# A nanobody against archease

The target is archease from an Acidobacteriota bacterium, and the sequence used may represent one domain of the protein.

Target sequence: MPLRQEGARHPLGAGAVTKEPNTCSPSPAHPLLPKPRLVRYDERLSGGSGVAGETERQFRVLEHTADIGFEAFGGSPKEVFANAARALEDLMVPLETIEPRESATILAEGRDRESLLVNWLNELLYRFDTEGRLFREFKVTALGERPDCGGCSLEVLARGETFDPLRHPLKVQVKAITYHQILFEKTLEGWHARVYVDI

Starting nanobody: EVKLVESGGGLVQPGGSLRLSCAASGSLSLLDRVGWYRQTPGKQRDLVADILTLGHAKYGDSVKGRFTISRDNTKNTVYLQMNSLKPEDTAVYYCYGNDDNLIYYWGQGTQVTVSS

Co-folded model of the target and the binder:
């Protein structure tokens, strides 16, 4: 079993390198992305320990009052993207109430896997918010990565229907997908993602 | 496990055309993104074109309108039609792709030379 050389760029055309790992690991959250939390109102407030003045309590940072999240799992990265989409749809309406009547091909792009995941889920949310589209079935037809931090692409054939308030009881009003604690990684059991949303 | 082999390179005059082929051992349908990079000695490799499973293609700025990428899963082959070739298109052209576990595969390269 040949060892892959991590992080190194190999000369093209060398017969010794027929495959290489992607060297563009997940990066910190993009500064232009939404920063949910402290401005969101919630009937019940909860938060973490205060940073300053805990012994003389001048303030307390409240977290998790507006945060809902999910984890998605799969034996491949493609399955994780599909299952994350199912989780988002199920947050909005019960997934089983969505009939797979009409098809759409959805494309998403990202700098890395985490930004791709956020952009993918935001595209689904955008279609719900603007067109009333709900999706039940997801077949990821392509997950492409370019070498040298050239970006990631997702191509999905999705099937669903238009929202009907008589058939689709709303559960959670999702306002945005966040980078808060975003995660996309390979584990011993497969692949795993974690996503938090604004409500 | 997947092996990519380029062919169709050669010497051509400015304004000419070439068609590159990239044959995949095993099934091309196992590769989600396939395409072409090129490299001139001493320079970074550049995206020429790549294409996703359902035919969404992207082109490098310098080749848009002149090059066309296609994939034929029944022949396990990716094609690059290069028209209106210029001397600056001279490079080694490499086929590449990734599988659904994000492993990259590269071909050995084929030389394209555009000169009088």

The site centers on the target strand from Thr141 to Arg146 and the following loop residues, Pro147 and Asp148. Around these lie Thr105, Leu107, Ser153 and Glu155 on other strands, Lys78 and Arg113 on helices, and an N-terminal loop containing Glu20. Numbering is sequential along each chain, without an antibody numbering scheme.

All structures and binding effects here are computed from a model of the interface, and none is measured. Each variant makes substitutions in the incumbent, the best nanobody so far, and is compared with it.

## The CDR loops along the target strands

Problem: What do L52E, D100E and Y104F do to the starting design?

Solution: Predicted affinity decreases sharply, and the model cannot place the binder reliably. Binder Leu52 lies against target Ala142 and Glu155, so a glutamate there may be repelled. Phenylalanine also lacks the hydroxyl of binder Tyr104, which hydrogen-bonds to target Asn22 and the Glu145 and Arg146 backbone.

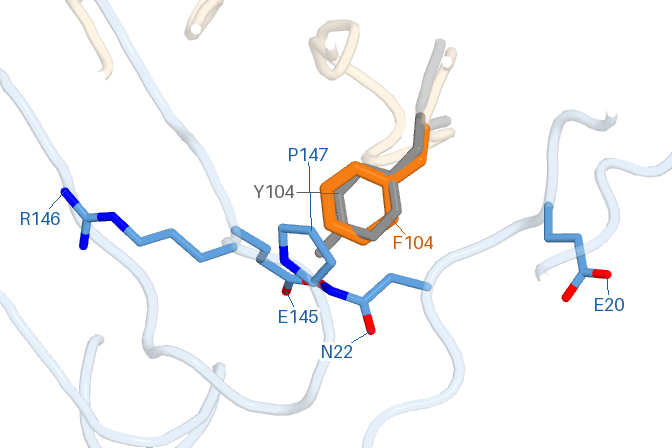
Y104F beside target Glu20, Asn22 and Glu145 to Pro147, with the old side chain gray, the new one orange and target residues blue. Only one of the repeated predictions is pictured each time, with dashes for its possible hydrogen bonds; the discussion ignores those that don't recur across predictions.

Problem: How do L52I and Y105E fare?

Solution: They are predicted to destabilize the complex. Binder Ile52, in CDR2, keeps target Ala142 but trades Glu155 for Ser153, while Glu105, in CDR3, still meets target Lys19. Binder Leu54 loses target Thr141, perhaps because the branched isoleucine reseats CDR2. The salt bridge from binder Arg45 to target Glu20 also disappears.

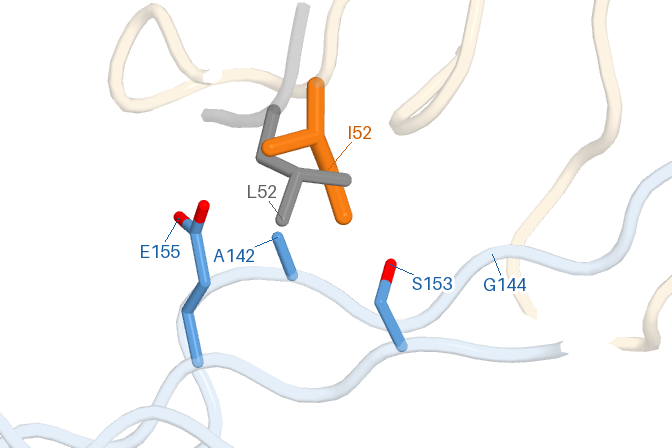
L52I with target Ala142, Ser153 and Glu155.

Problem: What follows from L54I, Y96W and D100N?

Solution: Predicted affinity falls steeply, with no dependable binding geometry. In the incumbent, Leu54 rests against target Thr141 and Glu155, Tyr96 against Pro147, and Asp100 against Lys78. Altered shape at the first two, or lost charge beside the lysine, could be responsible.

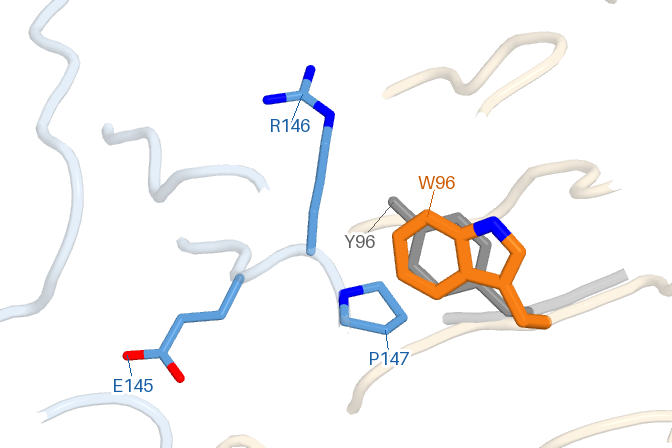
Y96W with target Glu145, Arg146 and Pro147.

Problem: What about L54Q, N98D and Y104D?

Solution: The set is predicted to destabilize the complex greatly, leaving its arrangement uncertain. Binder Asn98 donates hydrogen bonds to the target Leu143 and Glu145 backbone. Aspartate at 104 removes the ring covering target Glu145 to Pro147, plausibly a major cost, and Gln54 makes a hydrophobic contact polar.

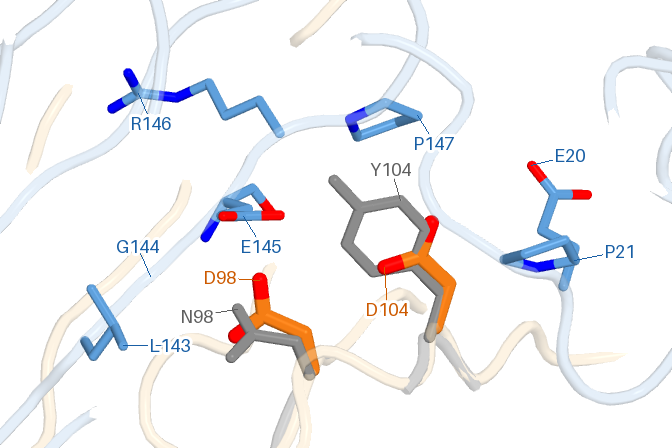
Y104D and N98D laid onto the incumbent's pose, near target Glu20 and Leu143 to Pro147.

Problem: How does the complex respond to T53R and D99Y?

Solution: Predicted affinity drops a long way, and no trustworthy pose emerges. Binder Thr53 hydrogen-bonds to the target Thr141 backbone, while Asp99 only grazes target Leu143. Both replacements are much larger and may not fit along the strand.

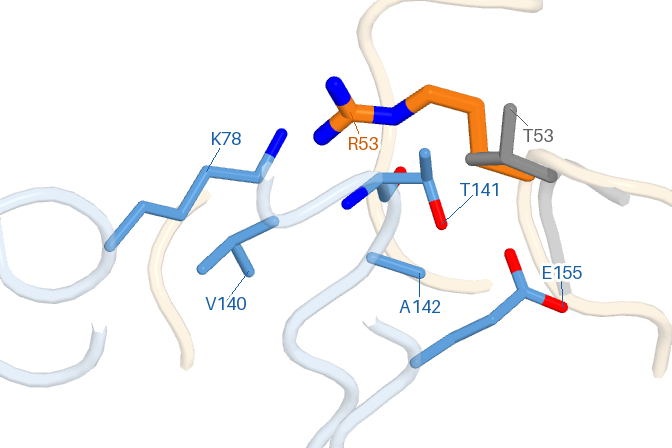
T53R laid onto the incumbent's pose, near target Lys78, Thr141, Ala142 and Glu155.

Problem: What is the effect of D32L, D99T and Y104T?

Solution: They are predicted to destabilize the complex severely, and the binder's position is unresolved. Binder Asp32, in CDR1, forms a salt bridge with target Lys78 and a hydrogen bond to the Leu143 backbone. A leucine side chain can make neither, and Thr104 is probably too small to replace the tyrosine ring.

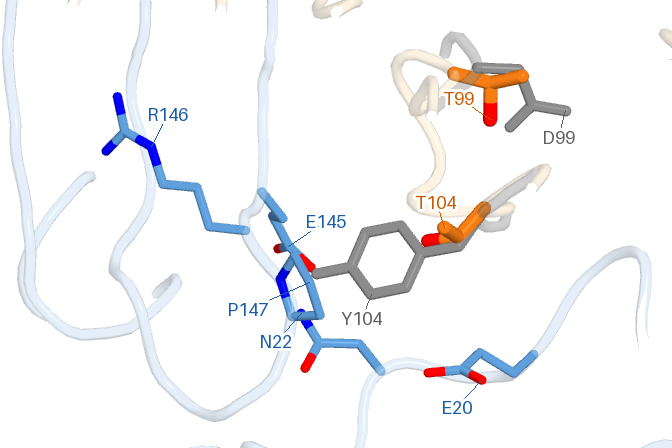
Y104T and D99T laid onto the incumbent's pose, with target Glu20, Asn22 and Glu145 to Pro147.

Problem: Where do T53I, L102Y and Y104R lead?

Solution: Predicted affinity decreases greatly, without a reliable model of the complex. Isoleucine lacks the hydroxyl of binder Thr53, and tyrosine may crowd the space Leu102 occupies among target Pro77, Arg113, Leu143 and Glu145. Binder Arg104 would bring positive charge near target Arg146.

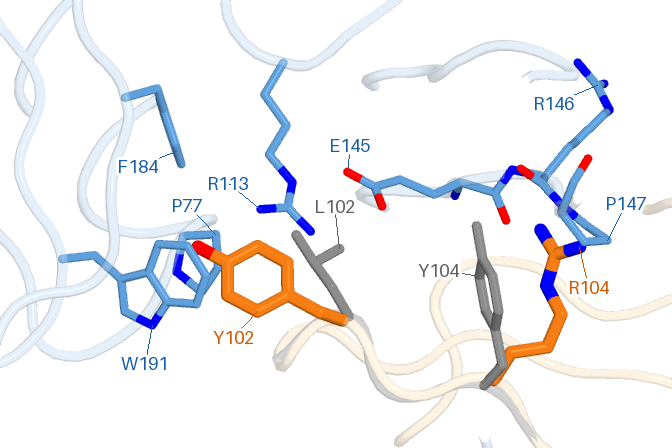
Y104R and L102Y laid onto the incumbent's pose, near target Pro77, Arg113 and Glu145 to Pro147.

## The CDR3 flanks and the CDR2 tip

Problem: How do I103F and Y105F compare with the incumbent?

Solution: Predicted affinity is far lower. Both original residues touch target Lys19; binder Phe103 adds target Glu20 and Pro21, and Phe105 adds Val17. However, binder Arg45 loses its salt bridge to target Glu20, and Leu102 loses Glu145. Extra contact with this loop may come at the expense of better interactions.

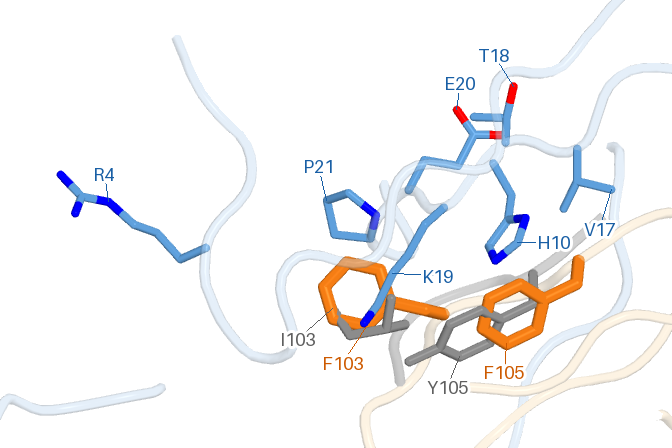
I103F and Y105F along target Val17 to Pro21.

Problem: What happens with Y96W and D100I?

Solution: A large destabilization of the complex is predicted. Binder Trp96 extends its reach from target Pro147 to Glu145 and Arg146, and Ile100 still touches target Lys78. The contacts do not explain the drop, although isoleucine cannot complement the lysine's charge.

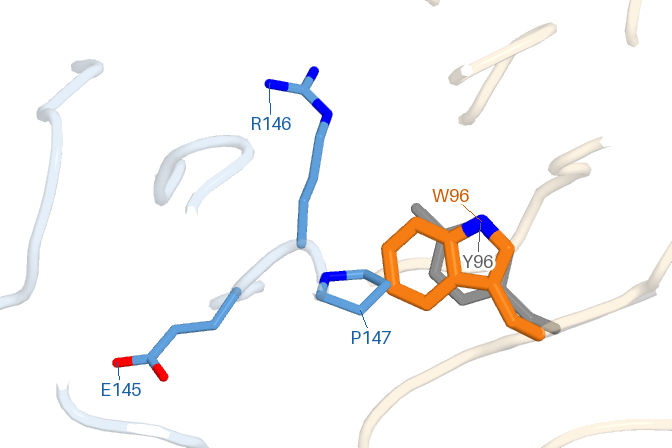
Y96W with target Glu145, Arg146 and Pro147.

Problem: What do Y96A and L102Y change?

Solution: Predicted affinity decreases steeply. Binder Ala96 no longer reaches target Pro147, and Tyr102 keeps only Leu143 of the leucine's partners. The binder moves, and its Asn98 loses a hydrogen bond to the target Glu145 backbone. Too little bulk at one position and too much at the other may unseat CDR3.

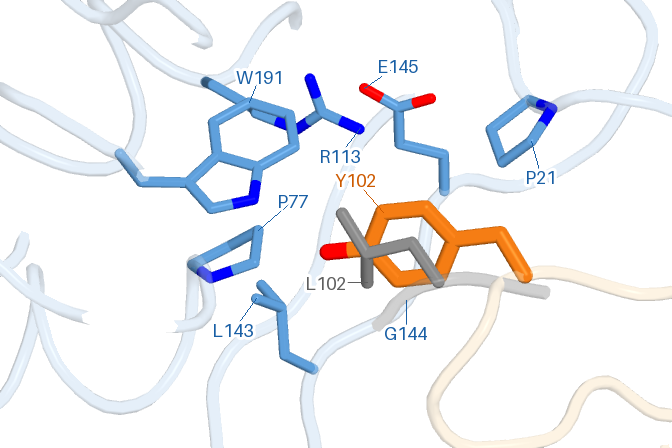
L102Y with target Pro77, Arg113, Leu143 and Glu145.

Problem: How does the pair T53P and Y105D perform?

Solution: It is predicted to destabilize the complex heavily. Binder Pro53, with neither hydroxyl nor backbone NH, touches target Ala142 and loses the hydrogen bond to Thr141. Binder Asp105 leaves target Lys19 and only brushes Arg9. As the binder repositions, its Asn98 loses the target Leu143 backbone, suggesting a looser hold along the strand.

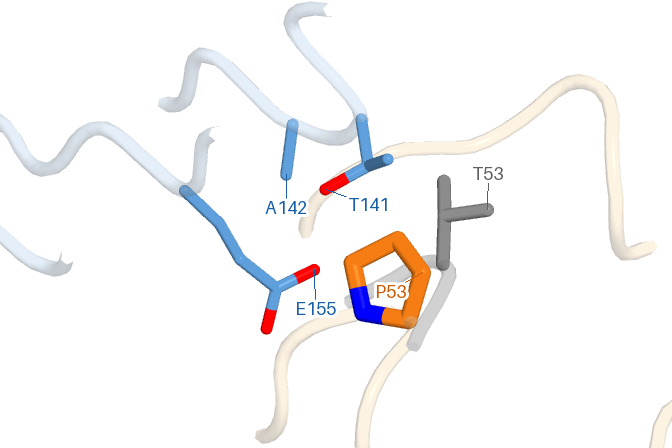
T53P with target Thr141, Ala142 and Glu155.

Problem: What comes of L54I, D99N and D100L?

Solution: Predicted affinity falls greatly, and the model settles on no clear pose. Isoleucine may fit target Thr141 and Glu155 less well than binder Leu54 does. The other substitutions strip two negative charges from CDR3, one beside target Lys78.

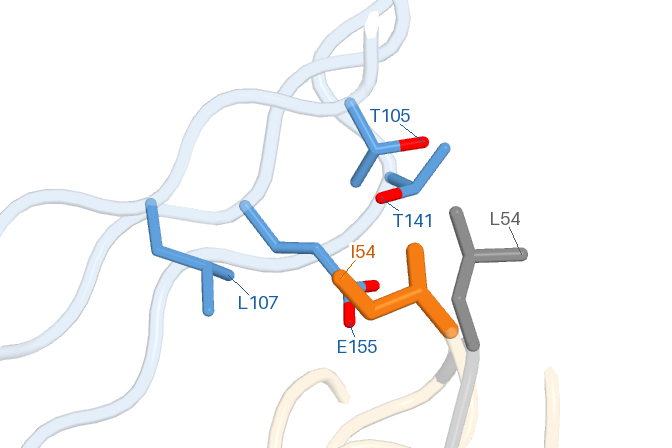
L54I laid onto the incumbent's pose, near target Thr105, Leu107, Thr141 and Glu155.

## Around target Lys78 and Leu143 to Pro147

Problem: What is the result of D32Y with Y96W?

Solution: The pair is predicted to destabilize the complex strongly, with no convincing placement. Binder Tyr32 gives up the salt bridge to target Lys78 and may be too bulky beside Ala142 and Leu143. Trp96, at target Pro147, has now appeared in three poor variants, though never alone.

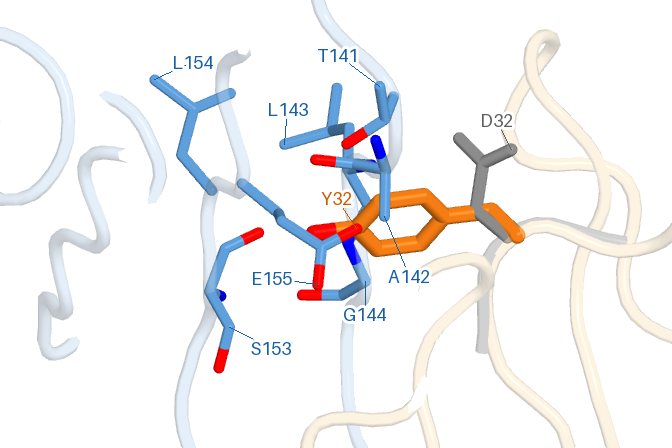
D32Y laid onto the incumbent's pose, near target Thr141 to Gly144, Ser153 and Glu155.

Problem: How do N98D and L102D affect the interface?

Solution: Predicted affinity increases, and this variant becomes the incumbent. Both aspartates touch the target only lightly, around Glu145, giving up the hydrogen bonds of binder Asn98 and the packing of Leu102. The binder settles differently: its Arg33 hydrogen-bonds to the target Gly144 backbone, Thr53 bonds to Glu155, and Leu54 reaches Thr105. The gain may come from this reseating, since the new side chains' own contacts do not explain it.

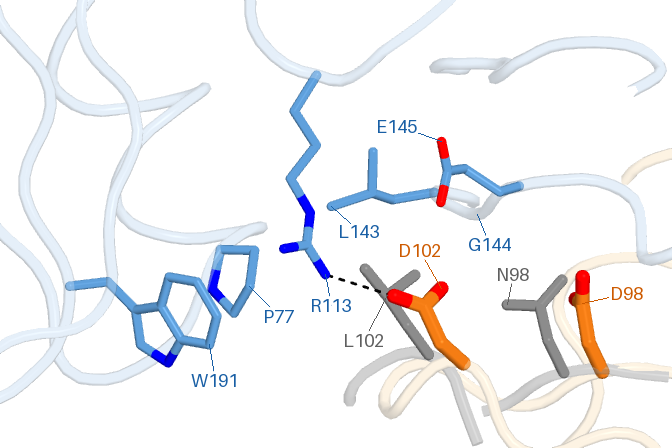
L102D and N98D with target Pro77, Arg113 and Leu143 to Glu145.

Problem: What do D32S and D50E do to this incumbent?

Solution: They are predicted to destabilize the complex. Binder Glu50, in CDR2, preserves the salt bridge to target Arg146. Ser32 keeps target Ala142 but loses Lys78 and the Leu143 backbone, probably because it is too short. The binder shifts and its Asp100 takes up the Leu143 hydrogen bond, apparently without making up the loss.

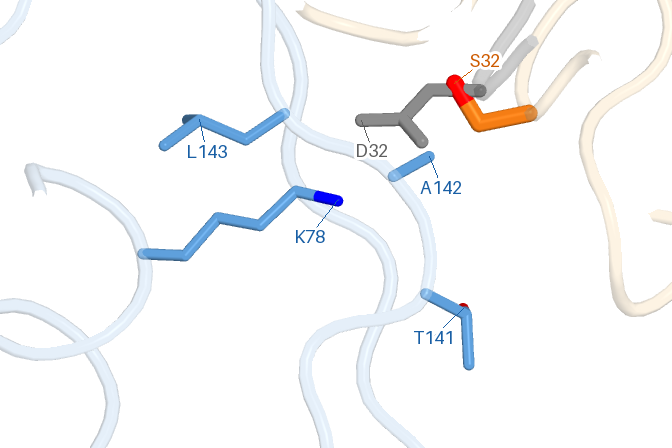
D32S with target Lys78, Thr141, Ala142 and Leu143.

Problem: What about K58N together with Y104H?

Solution: Predicted affinity decreases sharply. Asn58, in CDR2, removes a like charge near target Arg146 but hardly reaches it. Binder His104 retains only target Pro147, losing the tyrosine's contacts with Glu20, Asn22, Glu145 and Arg146. That loss likely outweighs any relief of repulsion.

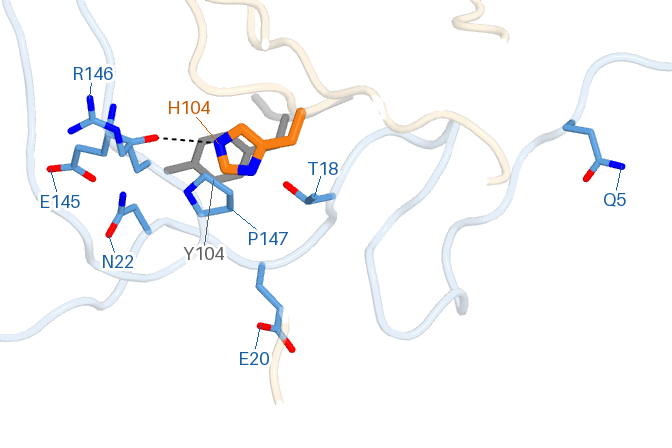
Y104H with target Glu20, Asn22 and Glu145 to Pro147.

Problem: How does the set D32N, R33L and D102H fare?

Solution: It is predicted to stabilize the complex and becomes the incumbent. Binder Asn32 hydrogen-bonds to target Lys78 in place of the salt bridge and keeps the Leu143 backbone bond. Leu33 sacrifices the arginine's hydrogen bonds but lies against target Gly144 and Arg146 without a like charge. His102 makes fuller contact than the aspartate, with target Leu143 and Glu145, and binder Asp98 gains a bond to the Glu145 backbone. Less repulsion and closer packing plausibly outweigh small losses at target Thr105, Thr141 and Pro147.

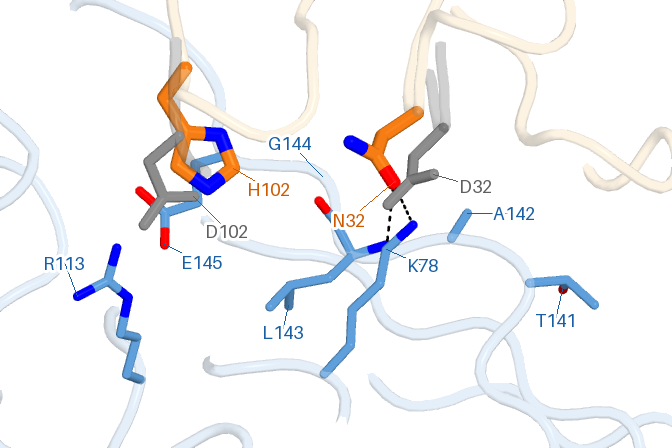
D32N and D102H with target Lys78, Arg113 and Thr141 to Glu145.

Problem: What follows from L54G, D100S and Y104F?

Solution: Predicted affinity decreases, so the incumbent stays. Binder Gly54 keeps its backbone bond to target Glu155 but loses the leucine's packing, and Ser100 loses the salt bridge to target Lys78. Phe104 gives up the bond to the target Glu145 backbone, yet still covers Glu145 to Pro147 and adds Glu20 to Asn22. The cost may therefore lie in the smaller side chains, the missing hydroxyl, or both.

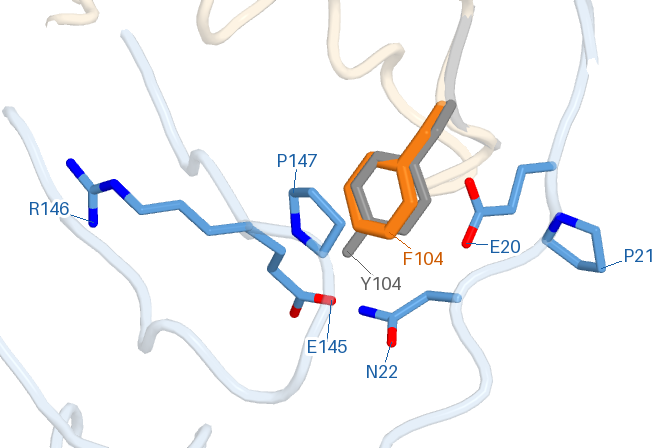
Y104F, with the incumbent laid onto the new pose, near target Glu20 to Asn22 and Glu145 to Pro147.

## What the target wants

The best design carries D32N, R33L, N98D and L102H. Its interface is modelled with confidence, and its predicted affinity is far above that of the start.

Final nanobody: EVKLVESGGGLVQPGGSLRLSCAASGSLSLLNLVGWYRQTPGKQRDLVADILTLGHAKYGDSVKGRFTISRDNTKNTVYLQMNSLKPEDTAVYYCYGDDDNHIYYWGQGTQVTVSS

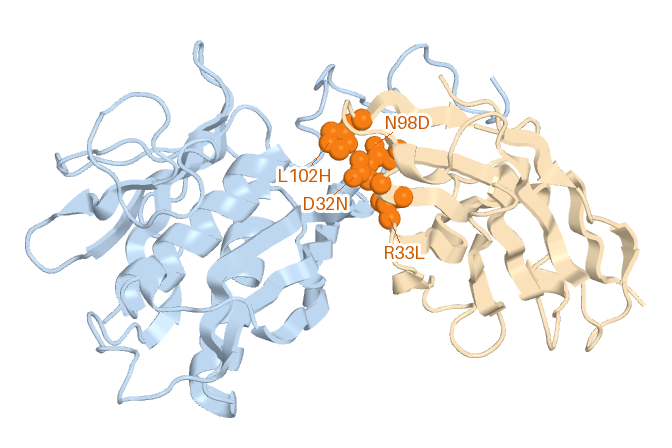
The whole final complex, with the target pale blue, the binder pale orange and side chains that differ from the start as orange spheres.

No substitution is tested alone, so preferences at single positions are inferences. The predictions favor a binder that follows the target strand from Thr141 to Arg146, hydrogen-bonding to its backbone through binder Asn32, Thr53, Asp98 and Tyr104. Tyr104 also covers target Pro147, alongside framework Tyr37 and Trp106, and every variant replacing it fares worse.

Around that strand, the predictions favor complementary side chains. Target Lys78 pairs with binder Asp100 and polar Asn32, target Arg146 with binder Asp50, and target Asp148 with binder Arg45. Leucines suit binder positions 52 and 54 near target Glu155, and position 33 beside target Arg146. Histidine at binder 102 fits against target Leu143 and Glu145.

The predictions disfavor variants with large hydrophobic residues at binder position 32, tyrosine at 102, tryptophan or alanine at 96, or replacements for Thr53 and Asp100. Additional contact with the target's N-terminal loop is not enough to raise predicted affinity.